The target is the bacterial colanic acid biosynthesis acetyltransferase WcaF.

Target sequence: MIETQQTTSWVDLRQYDQSNFDRGKPGWFILLWWFVQAVTFPLTLHSLSGIRCWILRRFGAKIGQGVLIRPTARITYPWKVTIGNYSWIGDDVVLYSLDQINIGQHCVISQKSYLCTGSHEITDPAFGLKTASISLEDGAWVAADCFVAPGVVIGSNAVIAARSSVFSDMPPGQVCIGTPCRPRYARLMEVKSSVEKSEKSPS

Starting minibinder: MSRFELLAKFIDLLIEAAESGDPEELDEVLEQFEKELQESTNGDDPFDRAFIRRFKAPLDEMRASRREDR

Co-folded model of the target and the binder:
């Protein structure tokens, strides 16, 4: 039951509560990260992704080999981020890592996509913060301008088509489309290398 | 030479100072970084001016936060 107030509002933002949210680092460390990201990422050339990855590792991120991160990517808390080998983080991607964001190997997150690990309880008159992790399994591709909600797992080699909104887990190997995003059809790849064909020709 | 080389030199020192929990240590590293940044600029290069402008506002904000702890 909503308590009686002098307005029709069901939410009282003066009561906003973050008491259960753990940022994982002291405020001065977060301020330093904010400072460092602001002055380093936009000023480094696209080809200097190694420097951006090095900076992220110094701030606690687990970044694999061959990771490409564009200068305009934004990472909220690097110590809550894992990115596997050879994955690409595109322009203006936001890794909103209030909770863990785990990105596997060979993943692609295309420009403007927003991985959102934080939301609020709909039924809470205090508008309470809740968080849940996001995982992309190996080979997943989140295309341009997608939204991914807290708690979502995107299965291996799945494709999230451009401008989709993902509110639930997506199965591996599927092309998933829409708002709300749903699996639509299997991701089909071109024929594998000739090594397998040579083994099948004993004739 | 470059502003990025200077930042790379100081980023480990900044992290170390910030992790120490000593605001005086962090402030000292920030002051030294600003001093060396100013000494490396001649004011004629538009890139150097833009870099220093972008850096200075966050740096001043961090100093203001430290002064309020006194």

Nothing here is measured in a lab: the structures are predicted, and each effect is judged by a computed score for the interface.

What happens when the binder takes I15E, A18Q and L59I together? The variant is inferior to the start by the score, and the swaps are dropped. In helix 1, two nonpolar side chains become a charged one and a polar one, while in helix 3 a leucine becomes its isomer. The loss of hydrophobic surface may be the cost, but neither design settles into a reliable position on the target, so there are no contacts to test that idea.

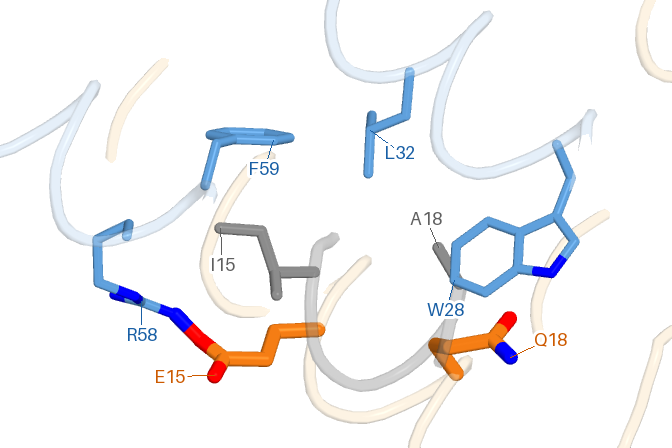
Binder swaps I15E and A18Q near target W28, L32, R58 and F59, with old side chains in gray, new ones in orange and target residues in blue. Throughout, dashed lines are the polar contacts of just the one model drawn; the text follows the consensus of the predictions, so the two can differ.

How does F55M, in the binder's helix 3, compare with the start? Predicted affinity is about the same. A flexible methionine replaces an aromatic ring, keeping the position hydrophobic. The binder's placement remains uncertain, so this says little about what the position prefers, and F55 stays.

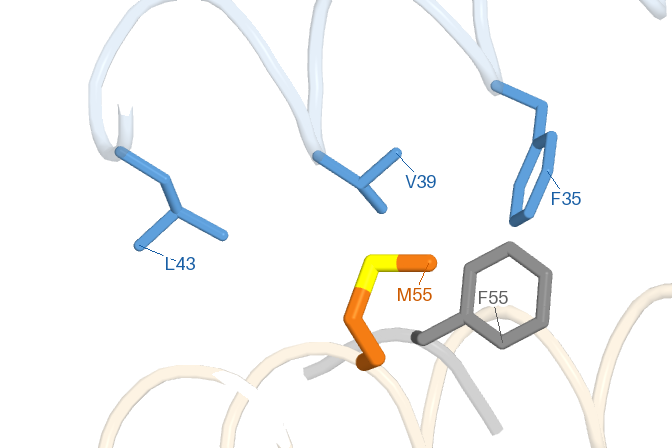
Binder swap F55M, shown with target F35, V39 and L43.

What about A18V on its own? The score hardly moves. Valine adds a little nonpolar bulk to the binder's helix 1, but there is still no dependable binding arrangement in which to read its contacts. The starting sequence remains the working design.

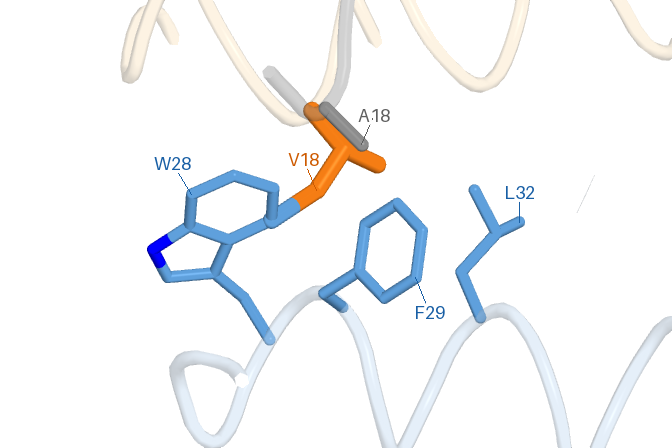
Binder swap A18V beside target W28, F29 and L32.

What comes of pairing L14M in helix 1 with S65I in helix 3? Predicted affinity is higher, and this variant becomes the working design. The binder now has a discernible position on the target: its M14 rests against target L32, and its I65 grazes target L31. Both leucines belong to a helix rich in hydrophobic residues, which plausibly suits a pliable methionine and favors isoleucine over a small, polar serine. Since the swaps arrive together, neither can claim the gain alone.

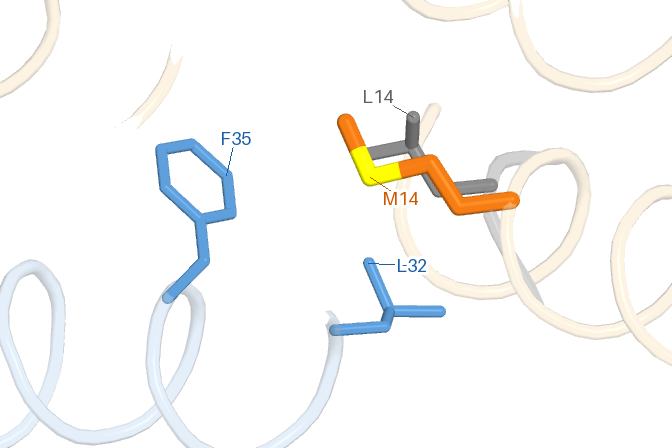
Binder swap L14M with target L32 and F35.

How does the design respond to R54K, F55V and P58K, all in helix 3? It is far superior by the score, and all three are carried forward. Binder R54 has a hydrogen bond to the backbone of target A38 and lies against P42 and L43; K54 gives up that bond and contacts A38, V39 and L43. Binder F55 touches target V39, whereas V55 touches both F35 and V39. Binder P58 meets only target F35, but K58 stretches across W34, F35, A38 and V39. Elsewhere, binder A18 gains target L32 and binder L30 gains target F35.

Proline lacks the backbone NH that a helix needs for its hydrogen bonds, while lysine fits a helix well and has a long carbon chain to lay on a nonpolar surface. That makes P58K an attractive explanation, though this variant cannot separate the three swaps.

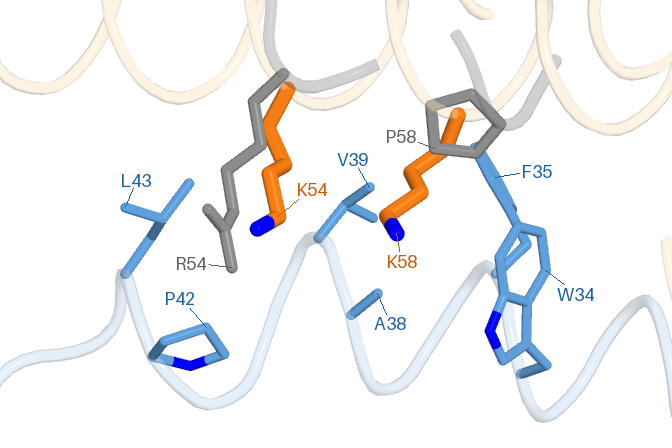
Binder swaps R54K and P58K among target W34, F35, A38, V39, P42 and L43.

Does it matter if E61D shortens an acidic side chain in helix 3? Predicted affinity is essentially unchanged. Either binder residue sits against target W34, so the extra length of glutamate seems unnecessary. Binder A18 and L26 pick up target F29 and W28 respectively, while binder K54 lets go of target A38. The working design keeps E61.

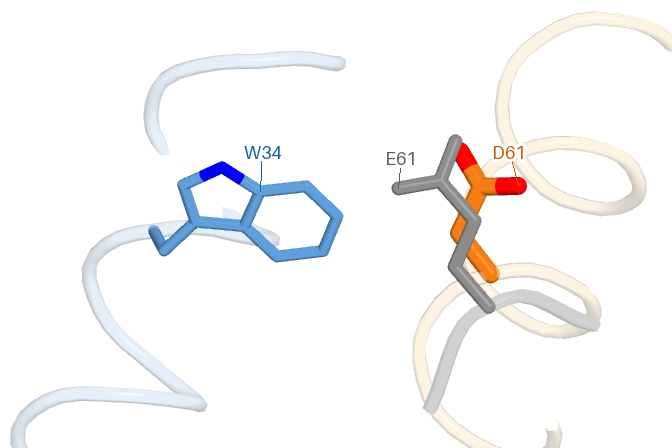
Binder swap E61D next to target W34.

Where do L26K in helix 2 and I65V in helix 3 leave the design? Its predicted affinity is lower, so both are discarded. Binder L26 brushes target W28 and L32, while K26 brushes only W28. The smaller V65 actually sits more firmly on target L31 than I65 does.

The wider changes may matter more. Binder F10 gains target L32 and F35, and binder F33 gains F35, but binder I15 loses target R58 and F59, and binder A18 loses L32. A charge beside this hydrophobic patch may shift how helix 1 sits, although the valine could also contribute.

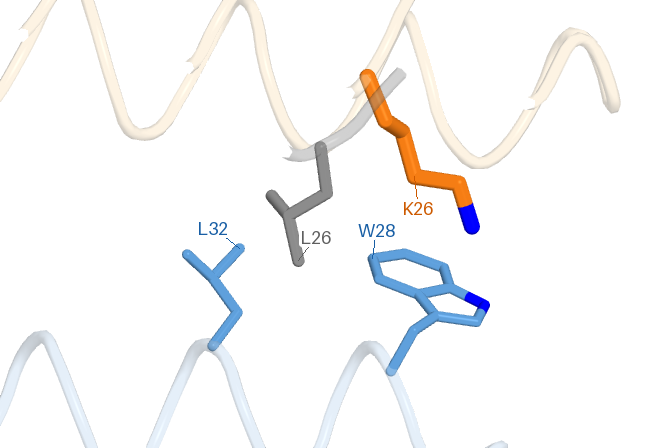
Binder swap L26K with target W28 and L32.

What is the effect of L7I and D12E in helix 1, combined with K54L in helix 3? The score stays about level. Binder L7 lies against target I55, whereas I7 only skims T40. Binder E12 preserves the salt bridge that D12 makes with target R58 and adds packing against W54 and R58. Binder L54 holds on to target L43 but loses the lysine's contacts with A38 and V39. Gains and losses may cancel, here and among the neighboring contacts that also shift, and none of the swaps is kept.

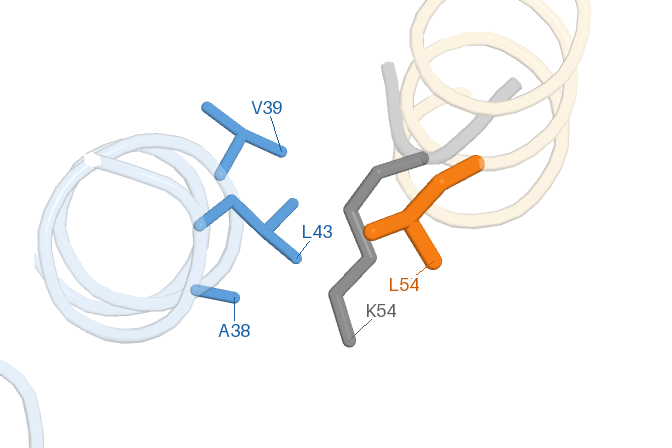
Binder swap K54L near target A38, V39 and L43.

And if the binder takes F4T in helix 1 along with E61V in helix 3? Predicted affinity shows no clear change, and the working design stands. Binder F4 covers target T44, L48 and I51, while the much smaller T4 just reaches I51. Binder V61 contacts target W34 as glutamate does, again suggesting a tolerant position. The contacts do not clearly explain why losing the ring costs so little. It may be peripheral, or new contacts from binder D12, M14 and F33 may compensate.

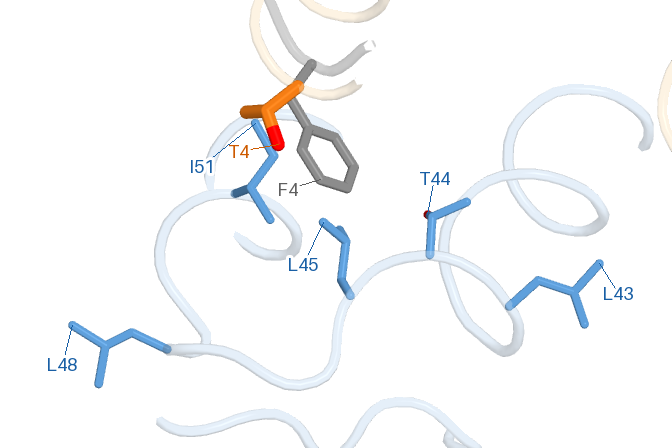
Binder swap F4T with target L43, T44, L45, L48 and I51.

How do A8E and D12W fare together in helix 1? This variant is inferior by the score and is set aside. Binder E8 presses on target W54, which alanine only grazes, and binder W12 lies against target W54 and R58. However, tryptophan cannot form the salt bridge that D12 makes with R58. Binder I11, A18 and F51 also lose target F59, L32 and V39, respectively.

The earlier variant with E12 keeps the bridge and holds its score, which fits the idea that this position wants an acid. Still, A8E may share the blame.

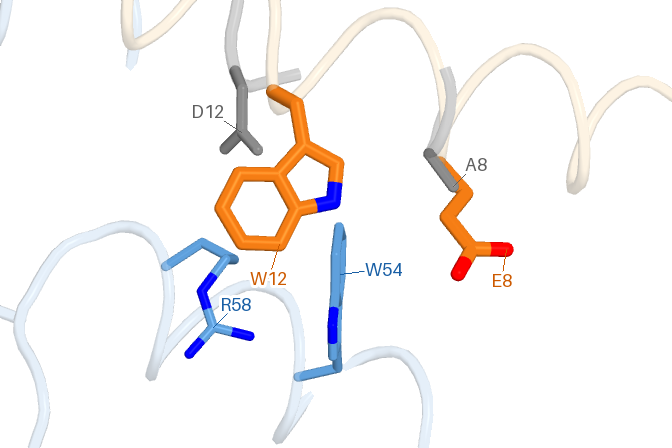
Binder swaps D12W and A8E facing target W54 and R58.

What does V55F do, returning the starting residue to this spot in helix 3? Predicted affinity is higher, and F55 joins the working design. Both side chains contact target F35 and V39, so the partners alone do not explain the gain. The larger ring probably fills the space between them better, and phenylalanine is also more comfortable in a helix than valine. Binder I11 gains target I55, while binder K54 loses target A38. This single swap suggests that the earlier large improvement comes despite F55V.

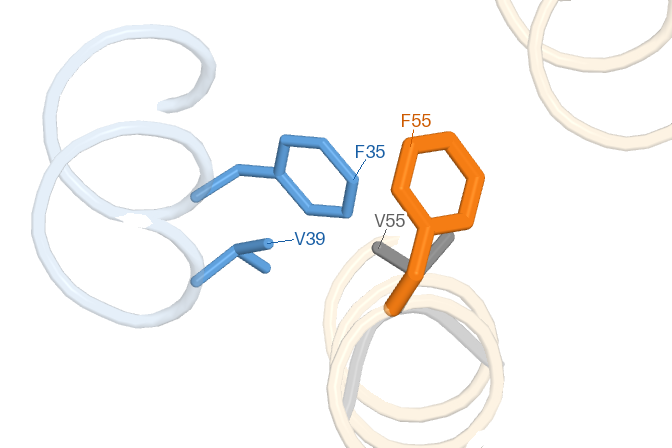
Binder swap V55F against target F35 and V39.

What follows from F47Y and R66A, toward opposite ends of helix 3? The pair is superior by the score, and both are retained. Binder F47 has no consistent target partner, whereas Y47 reaches target L45. Binder R66 lies on target L31, and A66 meets W28 instead. In helix 1, binder L7 trades target T40 for W54, and binder I11 loses target I55. Removing a long, charged side chain may let the helix end settle on the hydrophobic surface, but the tyrosine could equally be responsible.

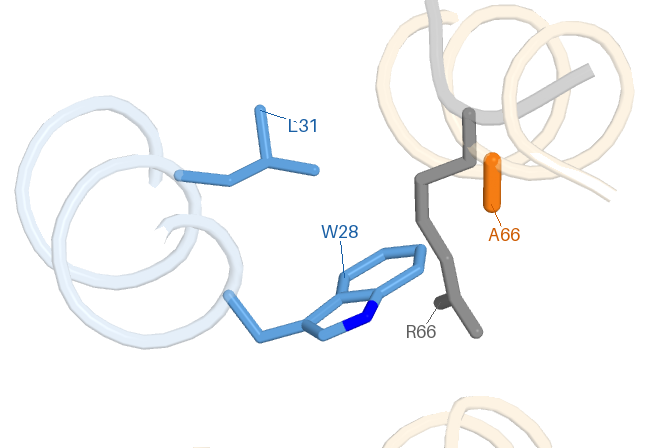
Binder swap R66A with target W28 and L31.

Does K54R, which keeps a positive charge in helix 3, make a difference? Predicted affinity is higher, and arginine is carried forward. Binder K54 contacts target V39 and L43. R54 keeps both, adds P42 and restores the hydrogen bond to the backbone of target A38. Binder L59 also gains target F35. Arginine's longer reach and flat, hydrogen-bonding tip probably allow a fit that neither lysine nor leucine achieves.

Two of the three swaps behind the large improvement are now reversed, each with a benefit. By inference, P58K is the likely source of that gain, though it is never tested alone.

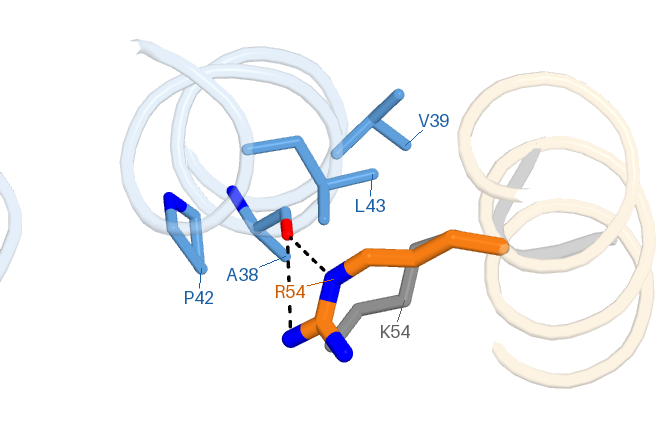
Binder swap K54R alongside target A38, V39, P42 and L43.

What about replacing another proline, with P23E in helix 2? The variant scores about the same and is not adopted. Binder E23 rests on target W28 just as proline does, and binder L26 gains a contact with that tryptophan too. This proline sits at the start of its helix, where the missing NH matters little, so there may be no strain to relieve.

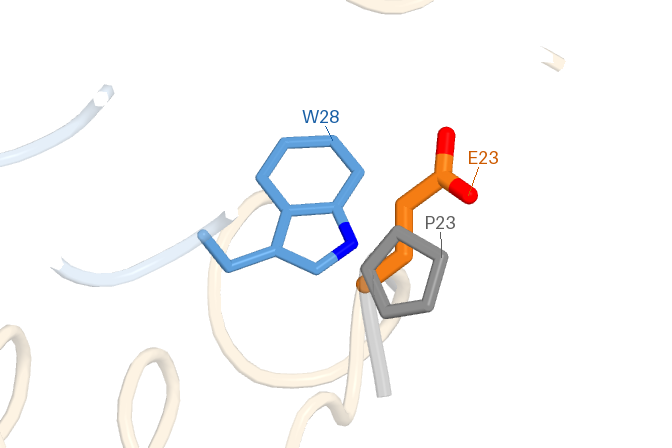
Binder swap P23E beside target W28.

How does A57E in helix 3 affect the design? Predicted affinity holds roughly steady. Neither alanine nor glutamate makes a lasting contact with the target, so the added charge probably faces solvent. Binder F51 loses target T40 without evident cost, and A57 stays.

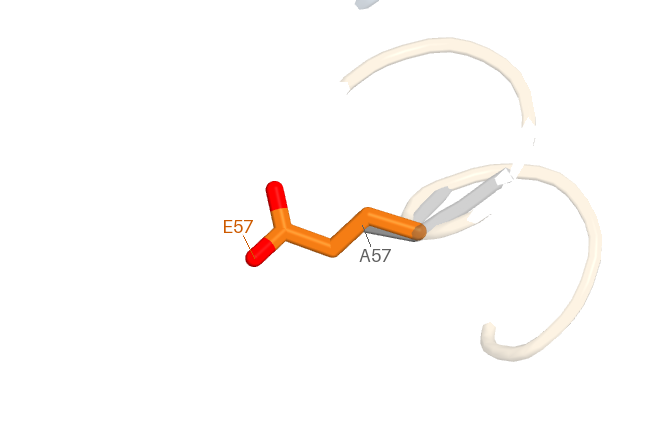
Binder swap A57E, with no target residue close enough to be drawn.

The best design overall is the one reached with K54R. It is far superior to the start by the score, has a confidently predicted interface, and differs from the start by L14M, F47Y, P58K, S65I and R66A.

Final sequence: MSRFELLAKFIDLMIEAAESGDPEELDEVLEQFEKELQESTNGDDPYDRAFIRRFKAKLDEMRAIAREDR

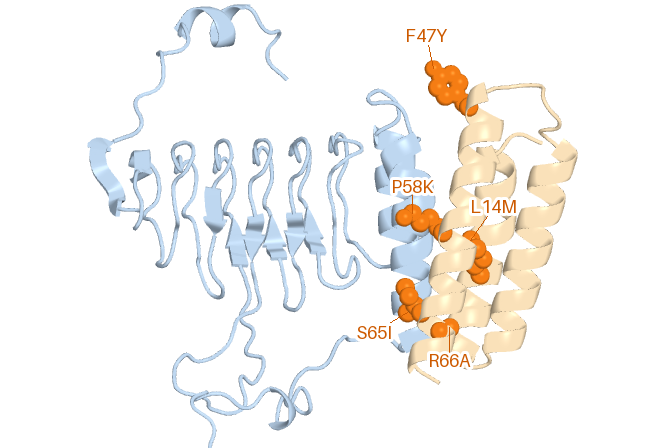
The whole final complex, with the target in pale blue, the binder in pale orange and the side chains that differ from the start as orange spheres.

For this target, the predictions favor a binder that covers the hydrophobic helical surface from W28 to L43. In binder helix 3, they favor phenylalanine at 55 against target F35 and V39, arginine at 54 to bond with the backbone of target A38, and a long, helix-friendly residue such as lysine at 58. Binder F51, L59, M62, I65 and A66 extend the nonpolar cover. Tyrosine at 47 belongs to a favorable pair of swaps, though its contact with target L45 does not persist in the final model.

In helix 1, binder L7, I11, M14, I15 and A18 supply nonpolar side chains for target F29, L32, W54, I55 and F59. Acids pair with the target's nearby positive charges, binder D12 with R58 and binder E19 with K25. Binder positions 23, 57 and 61 appear tolerant, and position 4 may be too.

The predictions argue against shrinking binder F55 to valine or trading R54 for lysine. More tentatively, since these changes are only seen in combination, they discourage proline at 58, removing the acid at 12, and placing charges at the hydrophobic positions 15 and 26.